User: Here is the target, a DUF3617 family protein from Sphingomonadales, or possibly one domain of it: METVKTMRVKQTLAALAIGASCMLAAPALGQKPPLAMLDELEHGDWELRERGVPGPARSICLDNGRKLIQLRHPGLACSSVIVDDKANDVTVQYTCKGQGYGRTHVRRETNALIQIESQGIVDGLPFSYVAEGRRAGACRG

And here is the starting minibinder: QKFFEEPLTKEKLDIFFNDMYDELMAAKKYTEKKEKKEKDKGEKKKLKKFLKRFDKEEKFLDKFKEKFKENIEKGLEALKEFFKN

Backbone model:
């Protein structure tokens, strides 16, 4: 099930006609699949530690790195555009009609260590989320 | 069943940006109404801070939309050059 309705890069077959891939910078010239960096992140149990928030980290089972895009709008089918898609940095803007929107930047330090910044509108209020994510092991069964 | 989405067109981008602005404006309008009715000084101050954040976000989205439109035009120009021969 796709949780993000995207104008992303399944568009590459036709994006040259409308220039969307060109708006994603030079990597859109066909070197890698879109958002390849997110697909390369290790699968498993990840701990997300929000900056400036004391207490235990939040755990997620990451079997699809693209789940990191919509952490504040989980499970919603939203439209999105890829703003930046580099080897170690991706930025995605997404809109969930009637439910807000978000803009998520993920920076990869290693395939087991990332930095996430996300901001937008959820439940009618502004949100800002800054966290470090680390793979901690296999997902708990 | 998965379907490839249709090509990203200028029309689809306009819809995307309009929907995005609609979400921001709806949140802003809702917050303005709450702020006008709020009697508690602390809560009123928090709502005013949200309104300032919405104003900053709106300015950011204006620049983002401009940059995105510029990139669409560059992509269209590159395609025209490719088919010139």
């Amino acid at each position: 099930m796709e949780t993000v309705k995207t104008m992303r890069v399944k568009q590459t077959l036709a994006a040259l006609a409308i220039g969307a891939s060109c708006m994603l910078a030079a990597p859109a010239l066909g070197q890698k699949p879109p958002l390849a960096m997110l697909d390369e992140l290790e699968h498993g149990d990840w701990e997300l530690r929000e900056r400036g928030v004391p207490g235990p980290a939040r755990s997620i089972c990451l079997d699809n790195g693209r789940k990191l895009i919509q952490l504040r709008h989980p499970g919603l089918a939203c439209s999105s555009v890829i703003v930046d898609d580099k080897a170690n940095d991706v930025t995605v803007q997404y809109t969930c009609k009637g439910q807000g929107y978000g803009r998520t930047h993920v920076r990869r330090e290693t395939n087991a260590l990332i930095q996430i910044e996300s901001q937008g509108i959820v439940d009618g209020l502004p949100f800002s989320y800054v966290a470090e994510g680390r793979r901690a092991g296999a997902c708990r069964g | 069943q998965k379907f490839f989405e249709e090509p990203l067109t200028k029309e689809k981008l306009d819809i995307f940006f309009n929907d995005m602005y609609d979400e921001l404006m709806a949140a802003k309008k809702y917050t303005e109404k709450k702020e006008k009715k709020e009697k508690d000084k602390g809560e009123k101050k928090k709502l005013k801070k949200f309104l300032k954040r919405f104003d900053k976000e709106e300015k950011f989205l204006d620049k983002f939309k401009e940059k995105f439109k510029e990139n669409i035009e560059k992509g269209l120009e590159a395609l025209k050059e490719f088919f010139k021969n």

Where does it sit?

Model: Two binder helices lie across the target's strands, from Ser79 and Val81, past Gln93, Tyr101 and Arg103, to Ile121 and Pro126. All structures and binding verdicts here come from computation, not experiment.

User: Would L8I+F16L be preferred over the starting design?

Model: No, the start is predicted to bind better. Binder Ile8 gains the target's Val81, but Leu16 keeps only Ser79 and Val81, giving up the ring's contacts with Ser80, Gln93 and Tyr94. That lost coverage may be the cost, though neither edit is isolated.

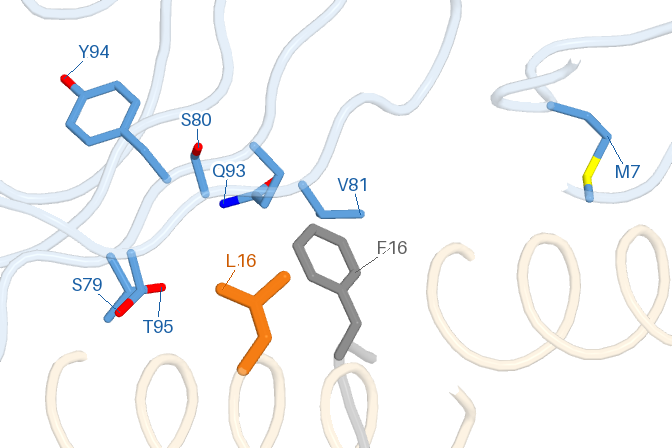
F16L near target Ser79, Val81 and Gln93, with the old side chain gray, the new one orange and the target's residues blue. Dashes in these pictures mark polar contacts in a single prediction; only those that persist from model to model count as bonds in the text.

User: If E23M were adopted, would it be worth keeping?

Model: No, predicted binding declines. Methionine keeps the target's Lys97, Gly98, Gly100 and Tyr101 and adds Cys96, but loses glutamate's hydrogen bonds to both glycine backbones. The flexible chain apparently offers too little in exchange.

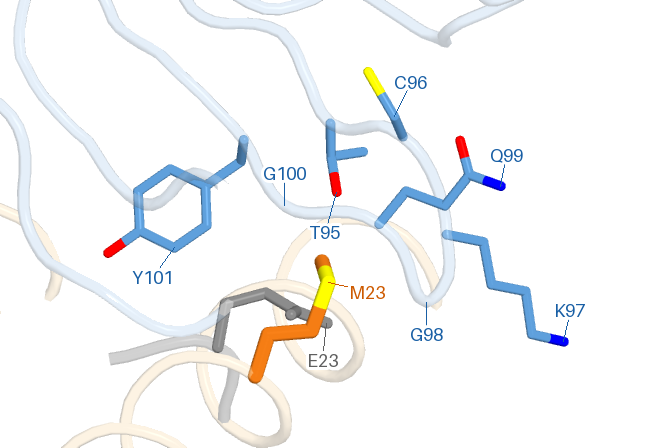
E23M beside target Cys96 through Tyr101.

User: Would F16W lose grip on the target?

Model: Yes, its modelled grip loosens. Tryptophan hydrogen-bonds to the target's Ser79 but leaves Ser80 and Tyr94, and the binder moves. The larger ring probably fits this strand surface less well than phenylalanine.

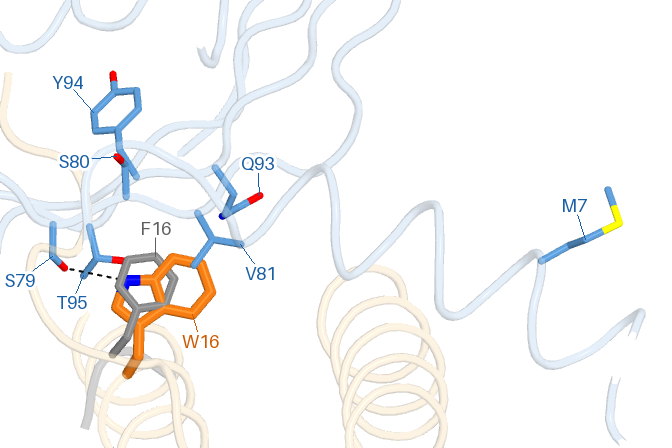
F16W near target Ser79, Val81 and Gln93.

User: How does G75I fare?

Model: About equally, by prediction. The binder's loop glycine has no consistent partner, and isoleucine only grazes the target's Ile18 and Cys22, away from the main site. The start remains the current lead.

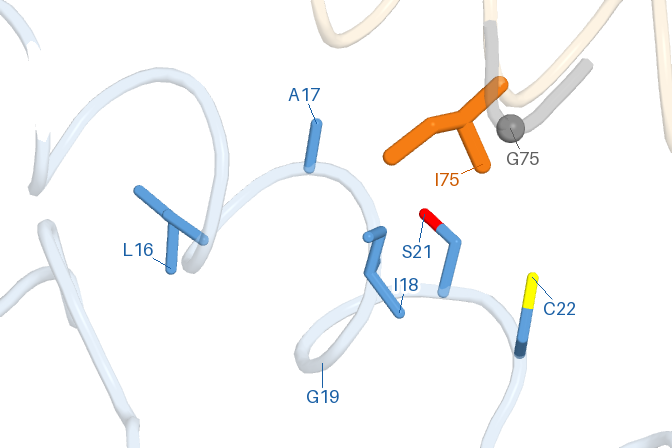
G75I near target Ile18 and Cys22.

User: Is F60H a stronger binder, a weaker one, or no change?

Model: A weaker binder, as computed. Phenylalanine rests against the target's Arg103, where an aromatic face can pair favorably with the positive charge. The smaller, more polar histidine holds no lasting contact, which likely explains the decline.

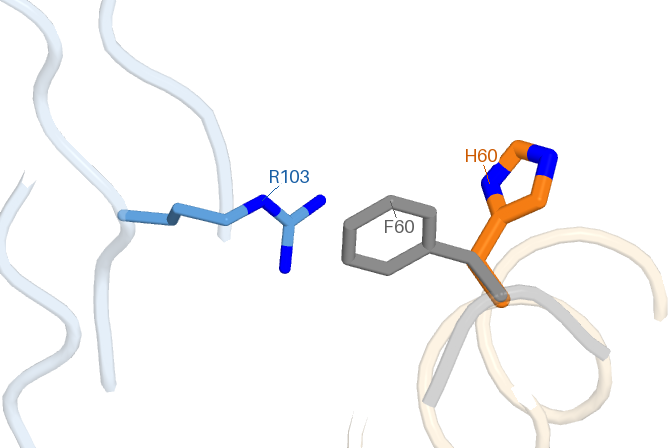
F60H beside target Arg103.

User: Would A27S be preferred over the current lead?

Model: Yes, it is predicted to bind better, and it becomes the lead. Alanine touches the target's Ile121 and Gly124. Serine keeps Ile121 and hydrogen-bonds to the Gly124 backbone, a plausible gain for little added bulk. The binder also resettles, bringing its Phe3 and Phe4 against the target.

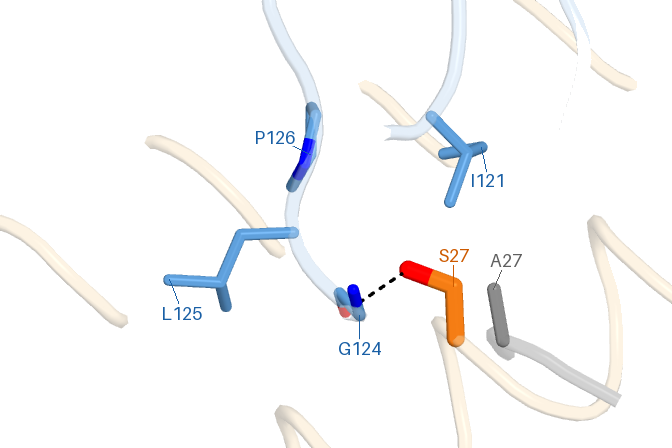
A27S near target Ile121 and Gly124.

User: Would E23I+F50Y+E81I be worth keeping?

Model: Yes, predicted binding improves, and all three carry forward. Binder Ile23 trades the glycine hydrogen bonds for added contact with the target's Tyr101 and Ile121, surfaces suited to a branched hydrophobic group. Tyr50 keeps the old ring's partners, target Leu125 and Pro126, while position 81 has no regular contact before or after. Binder Ser27 loses its hydrogen bond, and no single edit can claim the gain.

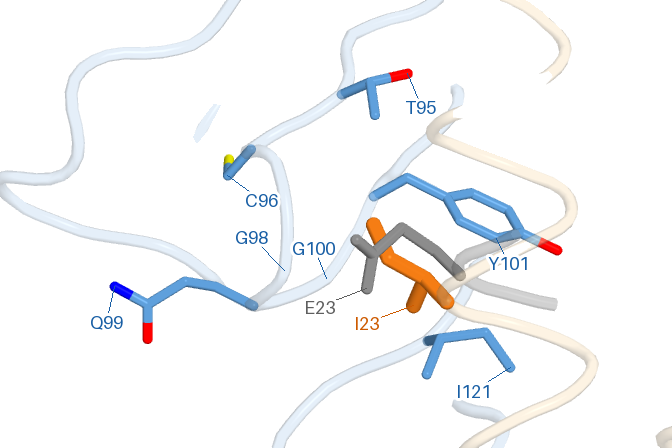
E23I near target Gly98, Tyr101 and Ile121.

User: Would Q1N loosen the grip?

Model: No, the modelled grip stays about the same, so the lead stands. Glutamine brushes the target's Asn64, whereas asparagine hydrogen-bonds to Gln70. A bond from a mobile chain end may be worth little.

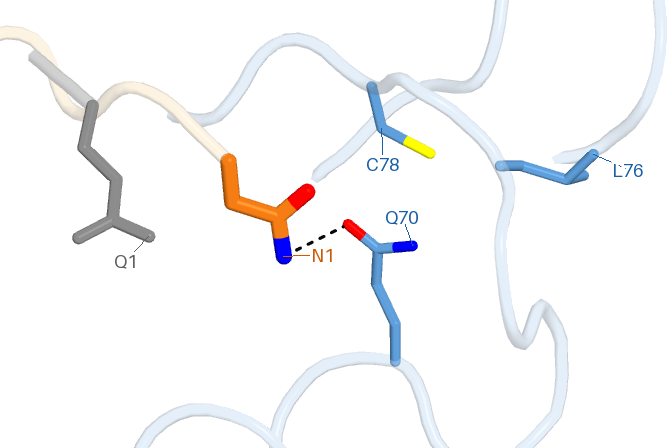
Q1N near target Gln70, Leu76 and Cys78, with the old binder laid onto the new pose.

User: How does R53N compare with the current lead?

Model: It fares far worse in the prediction. Asparagine still touches the target's Pro126 but loses arginine's hydrogen bond to that backbone. The binder shifts, and its Glu57 loses the salt bridge to target Arg103 and its packing against Tyr101. The short side chain may leave this whole region poorly seated.

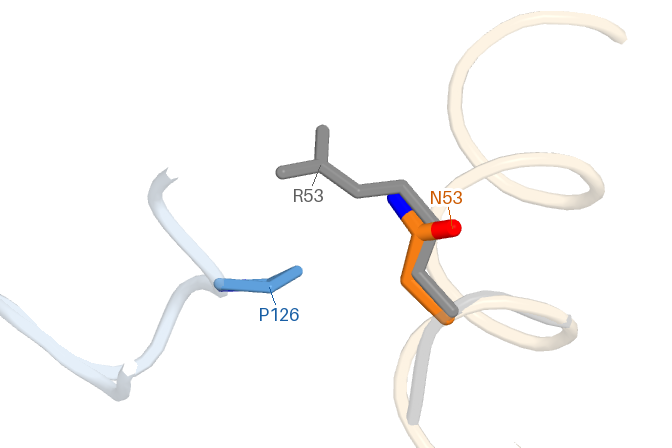
R53N beside target Pro126, with the old binder laid onto the new pose.

User: Where does I23W+F64H fall: stronger, weaker or unchanged?

Model: It is predicted to be much weaker. Binder Trp23 keeps most of isoleucine's partners, exchanging the target's Lys97 for Gln99, while His64 abandons phenylalanine's contacts with Val83 and Gln93. Crowding at 23, lost hydrophobic cover at 64, or both could be responsible.

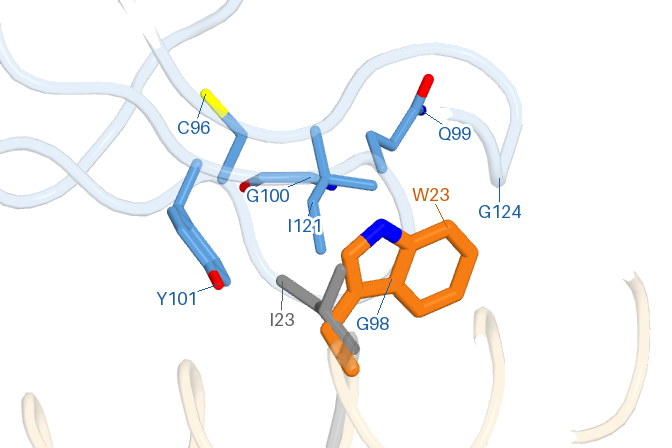
I23W near target Gln99, Tyr101 and Ile121.

User: Would F3W+F64L be favored over the current lead?

Model: Yes, it is expected to bind better and takes over as lead. Binder Phe3 only skims the target's Ser80, whereas tryptophan's broad ring reaches Arg66 and Ile69. Leu64 retains Val83 and Gln93, so that contact needs no ring. The new reach is an appealing explanation, but the edits are not tested separately.

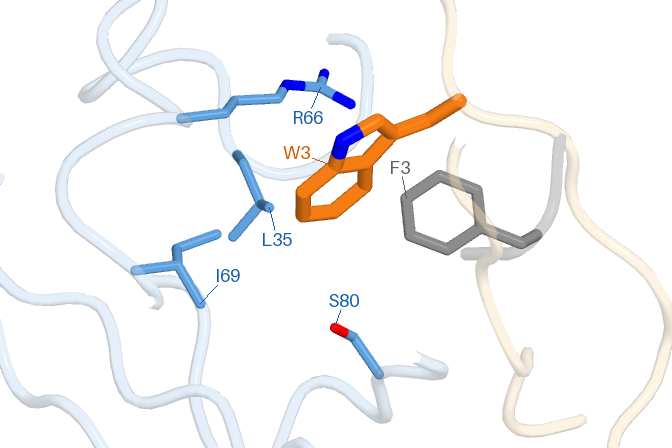
F3W near target Arg66 and Ile69, with the old binder laid onto the new pose.

User: If W3H+F16V+L64T were adopted, would it be worth keeping?

Model: No, predicted binding drops sharply. Binder His3 lets go of the target's Arg66 and Ile69, Val16 keeps only Val81 from phenylalanine's broad patch, and Thr64 loses Gln93. Binder Asp19 also loses hydrogen bonds to target Thr95 and Gly98. All three side chains shrink, so the blame cannot be divided.

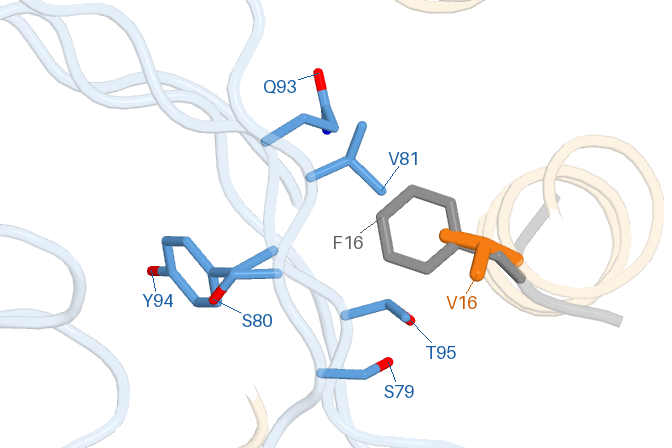
F16V near target Val81, Gln93 and Thr95.

User: Would M20F+L24N lose grip?

Model: Yes, its computed grip loosens greatly. Binder Phe20 keeps the target's Gln93 and Tyr101 but loses Thr95. Leu24 sits against target Ile121, which the polar asparagine hardly reaches. Binder Asp19 again loses its hydrogen bonds, suggesting that one or both edits unseat the first helix.

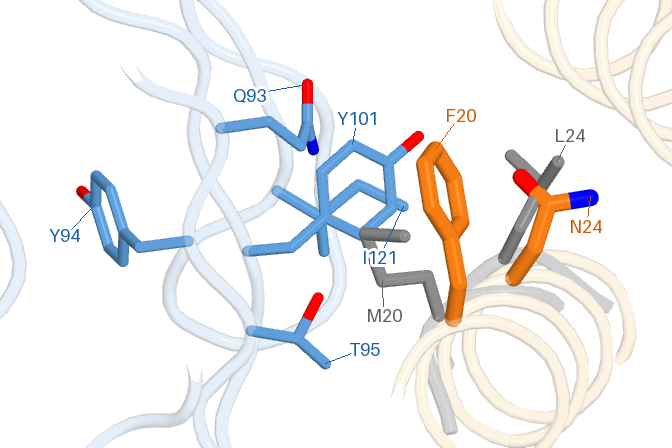
M20F+L24N near target Thr95, Tyr101 and Ile121.

User: How does R53M fare?

Model: About equally in the model, so the lead is unchanged. Arginine here touches the target's Pro126 and hydrogen-bonds to the Phe127 backbone; methionine lies against both residues without that bond. Given the asparagine result, length and packing seem to matter more than charge.

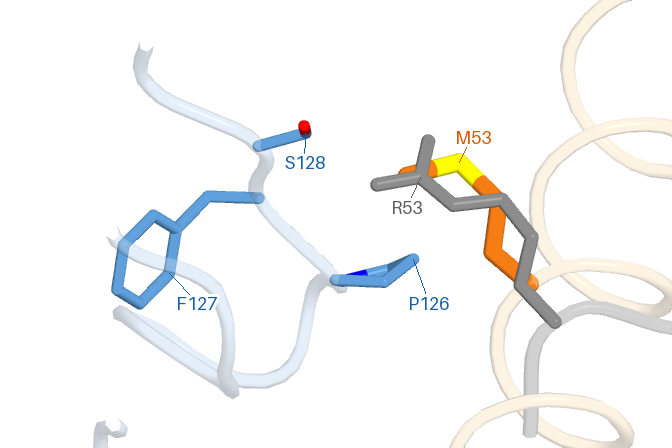
R53M beside target Pro126 and Phe127.

User: Sort L8Y+E57L: stronger, weaker or no change?

Model: Far weaker, by prediction. Binder Tyr8 touches the target's Val81 just as leucine does. Leu57 forfeits glutamate's hydrogen bond to Tyr101 and salt bridge to Arg103, and binder Phe60 leaves Arg103 too. Losing that polar pairing is the likelier cause, although it is not isolated.

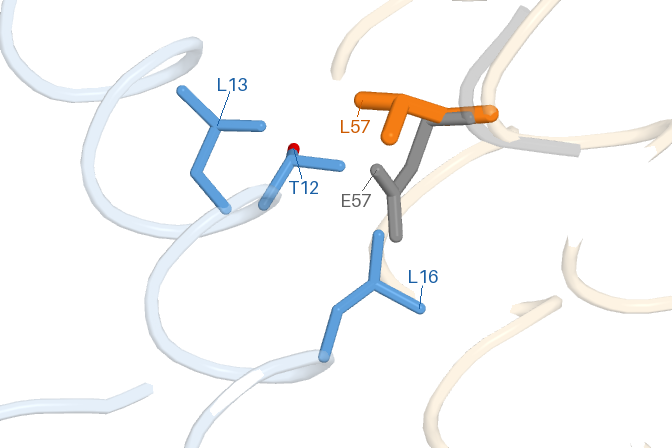
E57L with target Thr12, Leu13 and Leu16, the old binder laid onto the new pose.

User: Would L24K be preferred over the current lead?

Model: No, the lead is predicted to bind far better. Lysine still touches the target's Ile121, but brings a charge to a hydrophobic contact, which is probably costly. The binder repositions, its Trp3 leaving target Arg66 and its Ile81 leaving Ser79 and Val81.

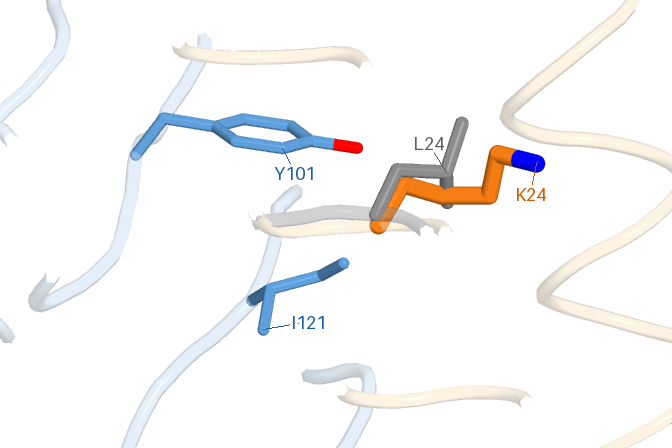
L24K near target Tyr101 and Ile121.

User: Would R53M+K84N be worth keeping?

Model: Yes, predicted binding improves, and both edits stay. Binder Met53 keeps the target's Pro126 without arginine's hydrogen bond. Lys84 only brushes target Gln70, Leu76 and Cys78, whereas Asn84 hydrogen-bonds to Gln70 and pairs backbone to backbone with Cys78, as neighboring strands do. Since R53M alone is neutral, K84N probably supplies the gain.

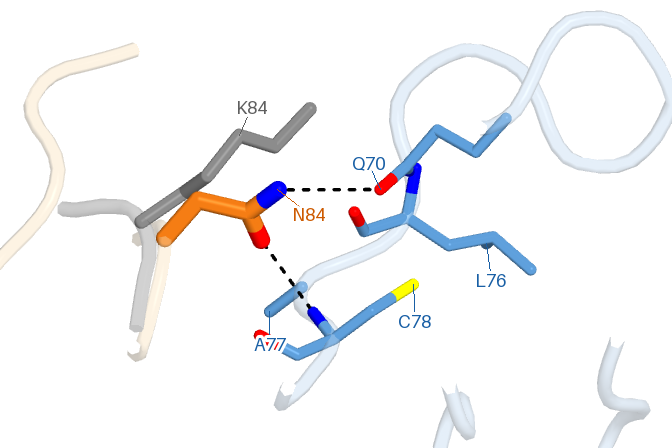
K84N near target Gln70 and Cys78.

User: Which design is best overall?

Model: That latest mutant, predicted to bind far better than the start and with a confidently modelled interface. It carries F3W+E23I+A27S+F50Y+R53M+F64L+E81I+K84N: QKWFEEPLTKEKLDIFFNDMYDILMASKKYTEKKEKKEKDKGEKKKLKKYLKMFDKEEKFLDKLKEKFKENIEKGLEALKIFFNN

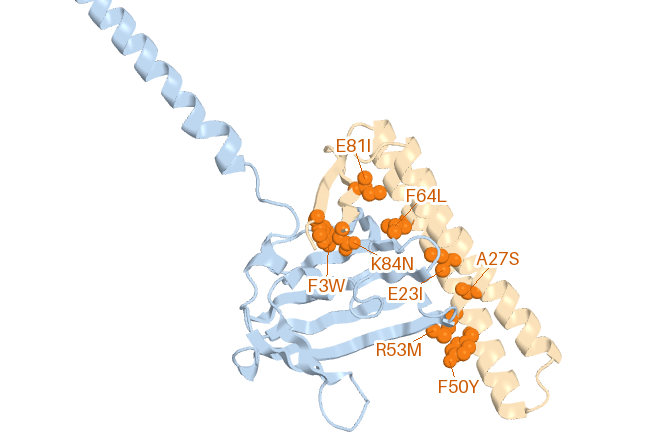
The whole final complex, with the target pale blue, the binder pale orange and side chains that differ from the start as orange spheres.

User: What does this target want from a binder?

Model: The predictions favor hydrophobic cover across its strands, with a few well-placed polar partners. On the binder's first helix, that means phenylalanine at 16 over target Ser79 to Val81 and Gln93, leucine at 24 against Ile121, and a small serine at 27 by Gly124. Asp19, Met20 and Ile23 line the target's Thr95 to Tyr101 stretch, though their individual worth is less certain.

On the second helix, they favor glutamate at 57 for target Tyr101 and Arg103, phenylalanine at 60 for Arg103, a long side chain at 53 by Pro126, and leucine or phenylalanine at 64 over Val83. At the edge of the site, the best design places tryptophan at 3 against target Arg66 and Ile69, and asparagine at 84 beside Gln70 and Cys78.

They argue against resizing binder Phe16, charging position 24, shortening 53 to asparagine or putting histidine at 60. Polar residues at 64 and leucine at 57 also look risky, though both appear only in combinations.